# Shaping a nanobody against a DUF6285 domain

An arginine stands out among the glutamates of a helical surface on our target, a DUF6285 domain-containing protein from Actinomycetota. Its long side chain offers a nanobody both a hydrocarbon stem and a charged, hydrogen-bonding tip.

Target sequence: MTLRPRPTAAELVEAVGEFLERDVVGREELPGRVSFHARVAVNVLGMVERELTLGPELEAAERTRLCELLGHDGEADALTAELARAVRDGSLDERRDEVTAVVRESVRAKLLVANPRYVEA

Starting nanobody: QVKLEESGGGLVQAGGSLRLSCAASGSPLSYYWMGWFRQAPGKEREFVADIRRSGRTTYYADSVKGRFTIYRDNYKNTVYLQMNSLKPEDTAVYYCNAYLGFGAPDYWGQGTQVTVSS

The two are predicted to dock like this:
């Protein structure tokens, strides 16, 4: 059993992001430059929070999909490179639908972290 | 594209209890900050409670603190709102909300009616 200190990094990021979004970004007396950078900071904190809370689960799911498609275990980066080579040389042409599904889920996972408004496009 | 379906609403006498459920499909519930909002006739939708993706943090509107409890069951892909000591002013349509965090769109259920009579 593993104990984690409180608050977690994700909880700290969440608290700061909420403060900026709720109490800072909309203040009329802020210079436009400051308001713009506060909005950027909120978005960046959102990305970090999603990476911290979703990243490990999404990476594990992607690795599982790659292992199932390619038929063996490996590190995610190595499996991704192997998939790219297999697509280029045509050895997965008969399994195009499976490859497309794996690639689509990989893209979806990256968007959930980086830019979730595009996930359903 | 998460789809949310609320249930468990109904008619209850003041002082009573109800538990609302919101079942999610199309996406794991663990991806979302989950919340409940409510809307009484002629009023704007107002925040009731949420539970953050990190799993431990909950927030409540002042009007429901101590009476309502939000919790999630990621295995059942469902979030709950336990409502105790209900008052007539709790009468509203209750909506489930799923949100991916700052700068992201949110998703809404169709709502479930809660009516508290004296």
């Amino acid at each position: 059993m593993t104990l984690r200190p409180r608050p977690t990094a994700a909880e700290l990021v969440e608290a700061v992001g909420e403060f900026l979004e709720r109490d800072v970004v909309g203040r009329e007396e802020l210079p436009g430059r400051v308001s713009f950078h506060a909005r950027v900071a909120v978005n960046v904190l959102g990305m970090v929070e999603r990476e911290l809370t979703l990243g490990p689960e999404l990476e594990a799911a992607e690795r599982t999909r790659l292992c199932e498609l390619l038929g063996h275990d490996g590190e995610a980066d190595a499996l991704t490179a192997e998939l790219a080579r297999a697509v280029r040389d045509g050895s997965l042409d008969e399994r195009r639908d499976e490859v497309t599904a794996v690639v689509r889920e990989s893209v979806r996972a990256k968007l959930l972290v980086a830019n979730p408004r595009y996930v359903e496009a | 594209q998460v789809k949310l379906e609320e249930s468990g609403g109904g008619l209850v006498q003041a002082g009573g209890s109800l538990r609302l459920s919101c079942a999610a499909s199309g996406s794991p519930l663990s991806y979302y900050w989950m919340g409940w909002f409510r809307q009484a006739p002629g009023k704007e939708r107002e925040f009731v409670a949420d539970i953050r993706r990190s799993g431990r943090t909950t927030y409540y509107a002042d009007s429901v603190k101590g009476r309502f409890t939000i919790y999630r069951d990621n295995y059942k892909n469902t979030v709950y709102l336990q409502m105790n000591s209900l008052k007539p002013e709790d009468t509203a349509v209750y909506y489930c909300n799923a949100y991916l965090g700052f700068g992201a769109p949110d998703y809404w259920g169709q709502g479930t009616q809660v009516t508290v009579s004296s």

Nothing here is measured in the lab: the structures are computed, and each effect is judged by how a structure predictor scores the interface. Numbering runs sequentially along each chain and follows no antibody scheme. Residues belong to the nanobody unless labelled as the target's. Each mutant is built on, and compared with, the current lead, initially the starting nanobody.

## R56→L and F102→T

Pairing R56→L in CDR2 with F102→T in CDR3 is predicted to weaken binding greatly. In the current lead, F102 lies against target E14, G17, E18, E21, V42 and G46, while R56 sits near the like charge of target R6. The mutant cannot be placed reliably. The target's glycines leave room for a ring, which threonine is probably too small to replace.

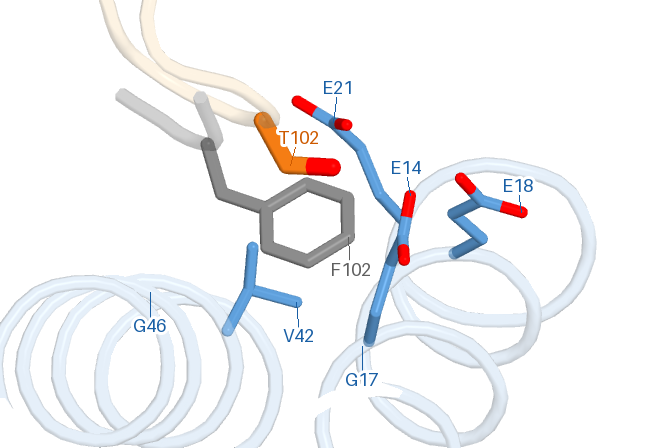
F102→T beside target E14, G17, E18 and G46, with the old side chain gray, the new one orange and target residues blue. These views use one predicted model apiece and draw its polar contacts as dashes; the text goes by what most predictions agree on, which may be fewer bonds.

## R56→G and Y99→R

With R56→G in CDR2 and Y99→R in CDR3, the modelled interaction gets much stronger. Glycine removes the positive charge near target R6, and R99 forms a salt bridge with target E21, which tyrosine only grazes. W33 also shifts from target E14 to E49. Better charge matching at either position could explain the gain, and both mutations carry forward.

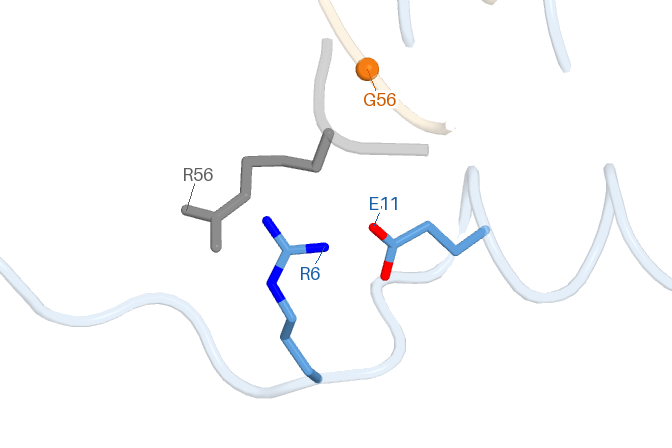
R56→G with target R6 and E11.

## W33→H and F102→Y

The mutant with W33→H in CDR1 and F102→Y in CDR3 is far inferior by the score. Histidine only brushes target E49, where tryptophan rests. Y102 gives up target E14 and G46 while gaining target V42, and the R99 salt bridge disappears. Even swaps between aromatic rings appear able to disturb this fit.

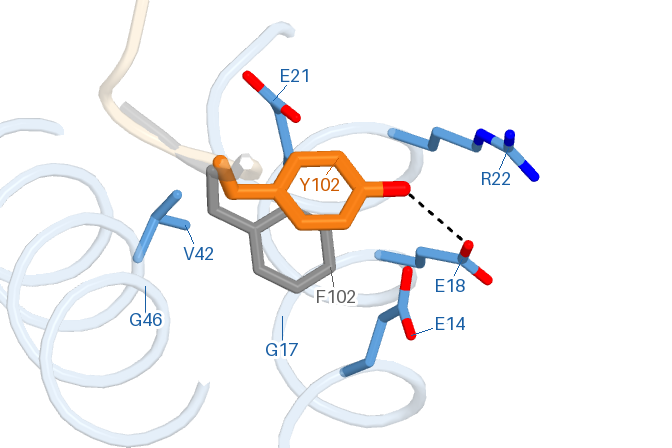
F102→Y among target E14, G17, E18, E21, V42 and G46.

## L100→G and G101→L

Exchanging CDR3 neighbours through L100→G and G101→L is predicted to diminish binding sharply. L100 normally meets target L112 and P116, and its backbone hydrogen-bonds to target R50, which G101 skims. No dependable pose emerges. Moving the leucine plausibly uncovers a hydrophobic patch and crowds the loop.

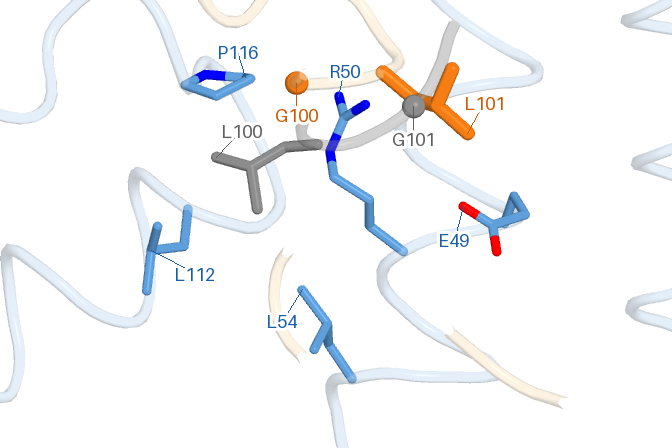
L100→G and G101→L laid onto the earlier design's pose, near target R50, L112 and P116.

## R99→K and L100→F

After R99→K and L100→F in CDR3, the modelled interaction gets weaker. Lysine keeps the salt bridge to target E21. Phenylalanine still reaches target L112 and P116, but the backbone bond to target R50 is lost, as are contacts from Y31 to target L54 and A104 to target P116. The larger ring may be displacing its neighbours.

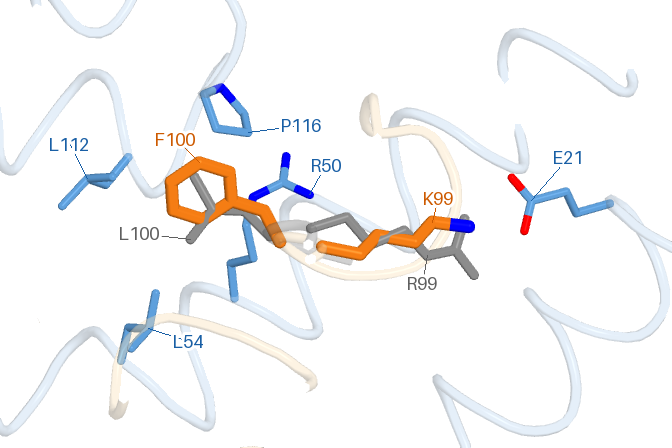
R99→K and L100→F with target E21, R50, L112 and P116.

## R52→S and L100→G

A nanobody carrying R52→S in CDR2 and L100→G in CDR3 is expected to be a much weaker binder. Serine cannot reproduce arginine's salt bridges to target E14 and E18, and glycine has no side chain to offer target L112 and P116. The mutant's placement is uncertain, and either loss could be responsible.

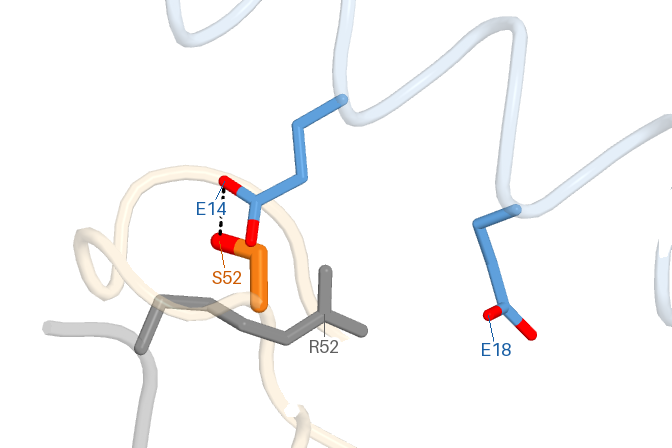
R52→S facing target E14 and E18.

## L29→F and Y107→H

Together, L29→F in CDR1 and Y107→H in CDR3 are predicted to boost binding. Neither residue at position 29 makes a lasting target contact. H107, however, rests against target E120 and hydrogen-bonds to it, where tyrosine has no steady partner. Y31 gains a hydrogen bond to target E57, R52 no longer sits near target R22, and A104 loses its packing against target P116. Histidine offers the more direct explanation, though F29 could help by shaping its loop. This mutant becomes the current lead.

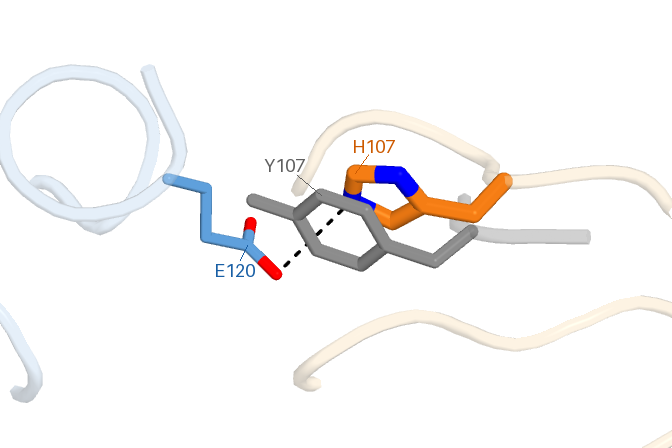
Y107→H next to target E120.

## R52→N, Y59→F and R99→K

Combining R52→N and Y59→F in CDR2 with R99→K in CDR3 gives a mutant that is superior by the score. N52 trades salt bridges with target E14 and E18 for a hydrogen bond to target E14. F59 keeps contact with target E18 and adds target A15. K99 preserves the bridge to target E21, although it lies near target R22.

Nearby, T57 gains a hydrogen bond to target E14, while W33 regains contact with that glutamate and hydrogen-bonds to target E49. The shorter asparagine may let its neighbours approach, but no mutation is tested alone. All three carry forward.

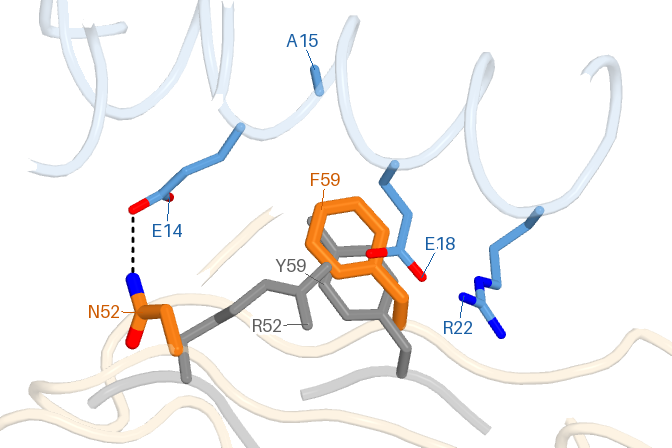
R52→N and Y59→F with target E14, A15, E18 and R22.

## Y32→V and G101→L

Y32→V in CDR1 and G101→L in CDR3 are predicted to weaken binding severely. Valine lacks the hydroxyl to replace Y32's hydrogen bond with target E120. Leucine adds bulk where G101 lightly touches target E49 and R50. Crowding is plausible, though the model finds no convincing arrangement to confirm it.

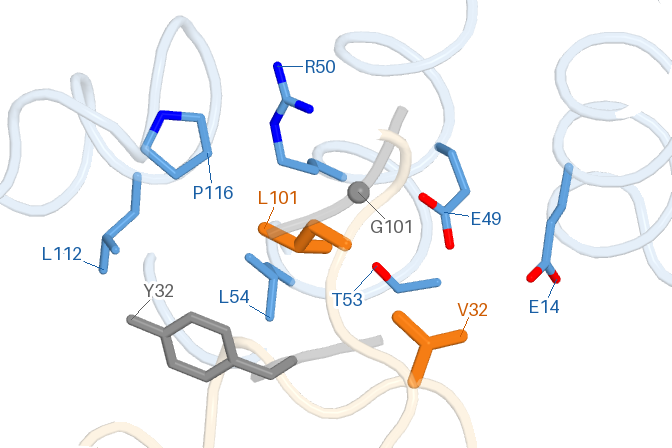
Y32→V and G101→L near target E49, R50, L54 and L112.

## F102→D and P105→L

When CDR3 takes F102→D and P105→L, the modelled interaction gets far weaker. The pose is unreliable, but aspartate would put a negative charge where the ring meets target E14, E18 and E21, probably causing repulsion. Leucine also replaces a proline that leans on target R117 and may stiffen the loop.

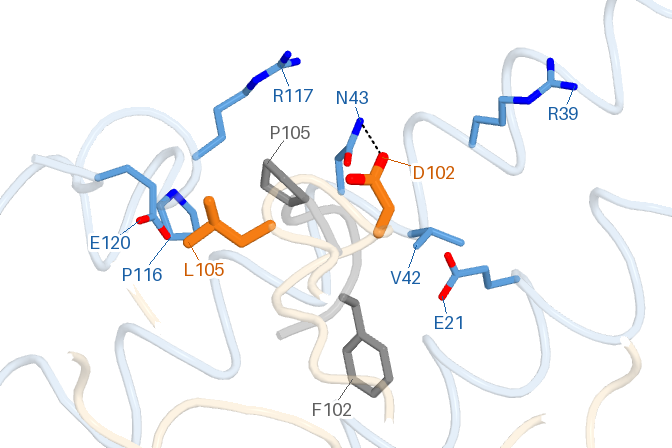
F102→D and P105→L with target E21, V42, P116 and R117.

## D50→H, R53→Y and G101→R

D50→H and R53→Y in CDR2, joined by G101→R in CDR3, leave the design far inferior by the score. Removing D50's negative charge near target E18 looks helpful. Yet tyrosine cannot keep R53's salt bridge to target E49, and an arginine at 101 would bring bulk and positive charge toward target R50. Without a trustworthy pose, these explanations remain tentative.

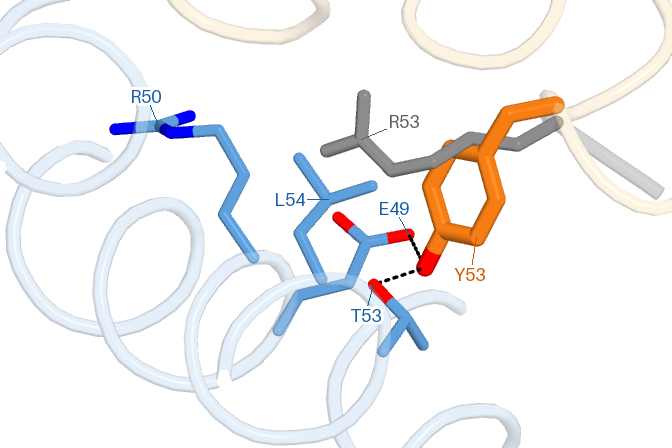
R53→Y beside target E49, R50, T53 and L54.

## W33→H, F59→Y and H107→Y

Changing all three CDRs with W33→H, F59→Y and H107→Y is predicted to diminish binding greatly. H33 makes only glancing contact with target E14 and E49, and Y59 moves from target A15 and E18 to R22. Positions 107 and 32 both lose their hydrogen bonds to target E120. D50 gains a salt bridge with target R22, which apparently cannot compensate.

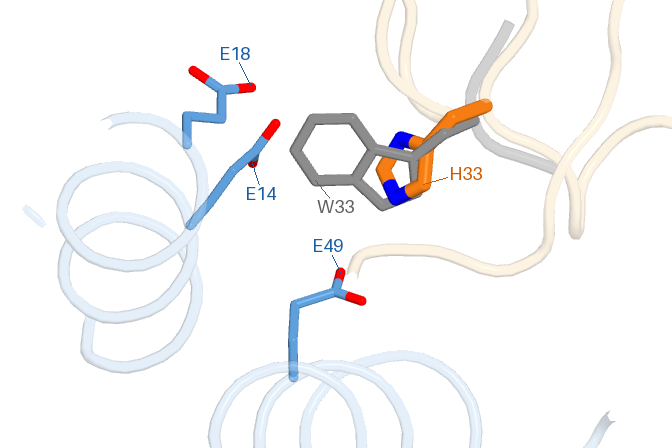
W33→H with target E14, E18 and E49.

## G103→L and A104→P

With G103→L and A104→P in CDR3, the nanobody is expected to be a far weaker binder. The G103 backbone hydrogen-bonds to target E21, while A104 just reaches target R50 and P116. The mutant has no well-defined placement. Both replacements restrict backbone geometry, so they may prevent the turn that presents F102.

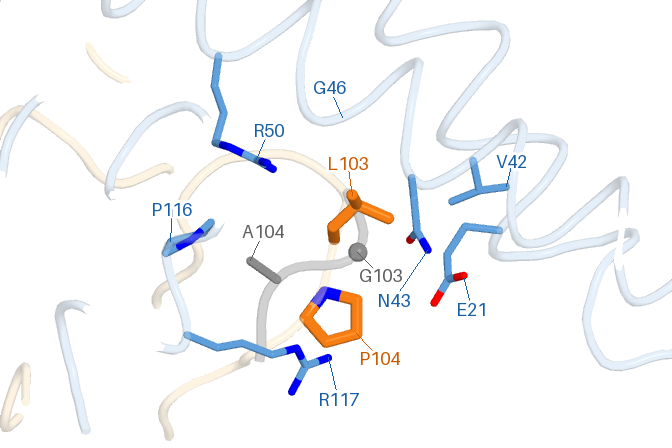
G103→L and A104→P near target E21, N43, R50 and P116.

## K99→Y and H107→Y

Restoring two starting CDR3 residues, K99→Y and H107→Y, makes the modelled interaction much weaker. In the current lead, K99 pairs with target E21 and H107 hydrogen-bonds to target E120. The model cannot dock the mutant with confidence, consistent with these glutamates preferring lysine and histidine to tyrosine.

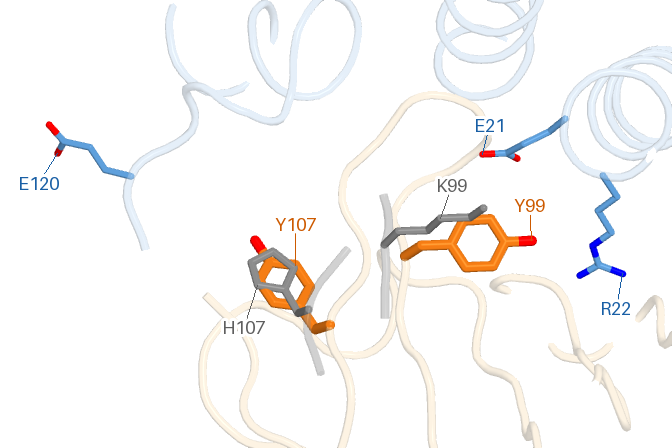
K99→Y and H107→Y with target E21, R22 and E120.

## N52→R and H107→Y

The reversions N52→R in CDR2 and H107→Y in CDR3 are predicted to weaken binding substantially. Arginine recovers its salt bridges to target E14 and E18, and Y107 still touches target E120. However, hydrogen bonds vanish between position 107 and target E120, W33 and target E49, and T57 and target E14. That network seems to be worth more than the added salt bridges.

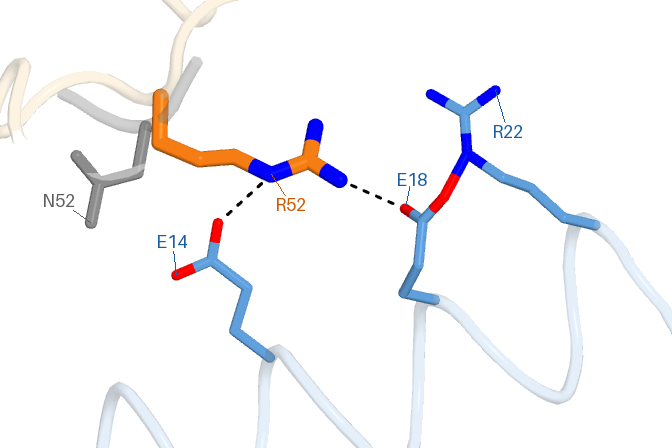
N52→R facing target E14, E18 and R22.

## L100→E and G103→Y

The CDR3 pair L100→E and G103→Y is far inferior by the score. Glutamate would bring charge to leucine's hydrophobic partners, target L112 and P116, and lie near the acidic target E120. Tyrosine may distort the backbone that bonds to target E21. The predicted complex is too uncertain to check either idea.

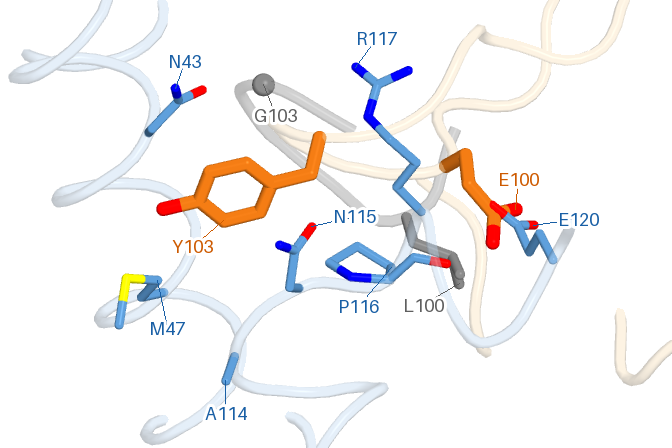
L100→E and G103→Y laid onto the earlier design's pose, near target N43, M47, P116 and E120.

## Y31→S and F59→S

Introducing Y31→S in CDR1 and F59→S in CDR2 is predicted to diminish binding steeply. Y31 covers target L54, L58 and L112 and hydrogen-bonds to target E57, while F59 covers target A15 and E18. Serine is probably too short and polar to take over, and no clear binding mode remains.

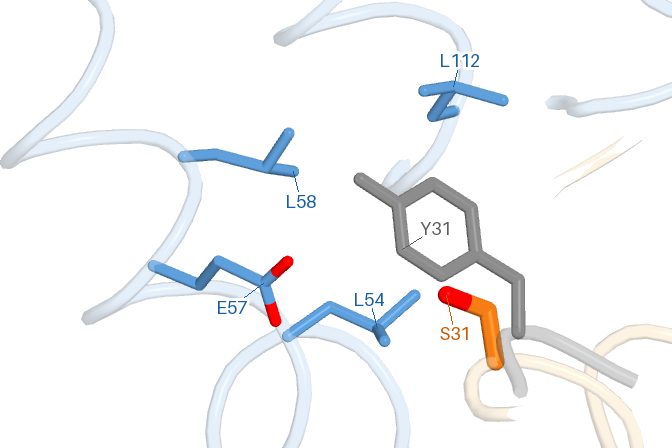
Y31→S among target L54, E57, L58 and L112.

## G101→R and F102→M

G101→R and F102→M in CDR3 yield what is expected to be a much weaker binder. Methionine is hydrophobic but lacks the flat face that F102 lays over target G17 and G46. Arginine again adds bulk near target R50. Either could explain why the model fails to settle on a pose.

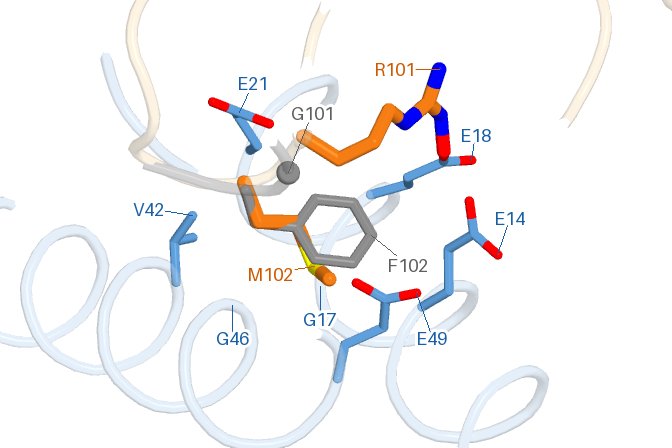
G101→R and F102→M with target E14, G17, E21, G46 and E49.

## W33→K and L100→D

With W33→K in CDR1 and L100→D in CDR3, the modelled interaction gets far weaker. Lysine might pair with target E14 or E49, but it sacrifices tryptophan's broad contact with them. Aspartate seems poorly suited to leucine's place against target L112, P116 and E120. The new contacts cannot be predicted reliably.

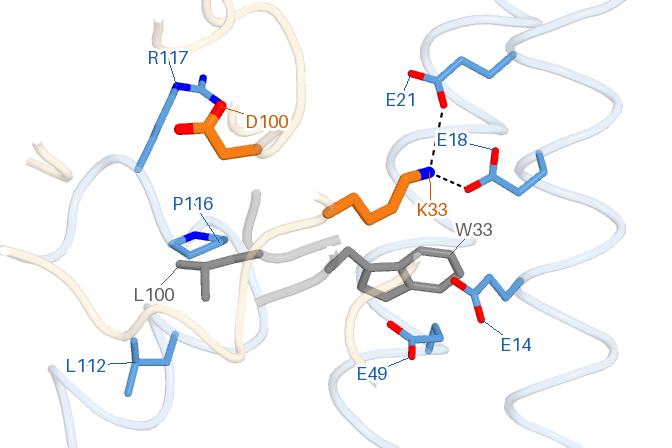
W33→K and L100→D with target E14, E49, L112 and P116.

## The final design

The best design overall comes from the R52→N, Y59→F and R99→K mutant, and is expected to be a much stronger binder than the starting nanobody. Relative to the start, it carries L29→F, R52→N, R56→G, Y59→F, Y99→K and Y107→H.

Final sequence: QVKLEESGGGLVQAGGSLRLSCAASGSPFSYYWMGWFRQAPGKEREFVADINRSGGTTFYADSVKGRFTIYRDNYKNTVYLQMNSLKPEDTAVYYCNAKLGFGAPDHWGQGTQVTVSS

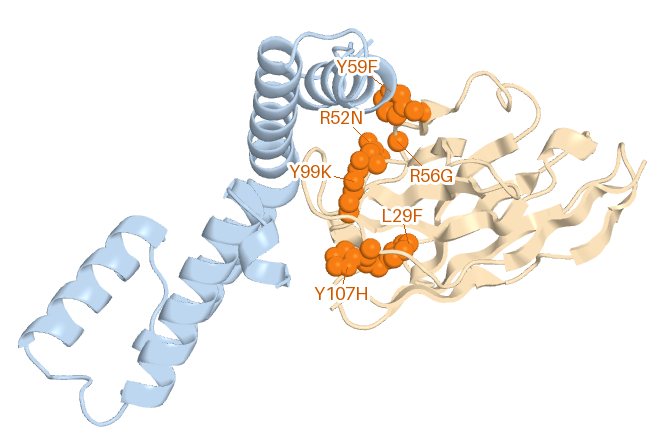
The whole final complex, with the target pale blue, the nanobody pale orange and side chains that differ from the start as orange spheres.

## What this target wants from a binder

Because the mutations come in groups, preferences at single positions are inferences. The predictions favor a hydrophobic core: phenylalanine at 102 over target G17 and G46, leucine at 100 against target L112 and P116, and tyrosine at 31 on the target's leucine patch. Glycines at 101 and 103 appear to let CDR3 fit.

Around that core, they favor partners for the target's glutamates. Lysine or arginine at 99 pairs with target E21, and R53 with target E49. Hydrogen bonds link N52 and T57 to target E14, W33 to target E49, and Y32 and H107 to target E120, while F59 adds packing at target A15.

The predictions disfavor designs with positive charge at 56, acidic or small residues at 100 and 102, bulk at 101 and 103, or histidine or lysine in place of W33. Even on this acidic surface, they favor close packing and well-placed hydrogen bonds over simply adding salt bridges.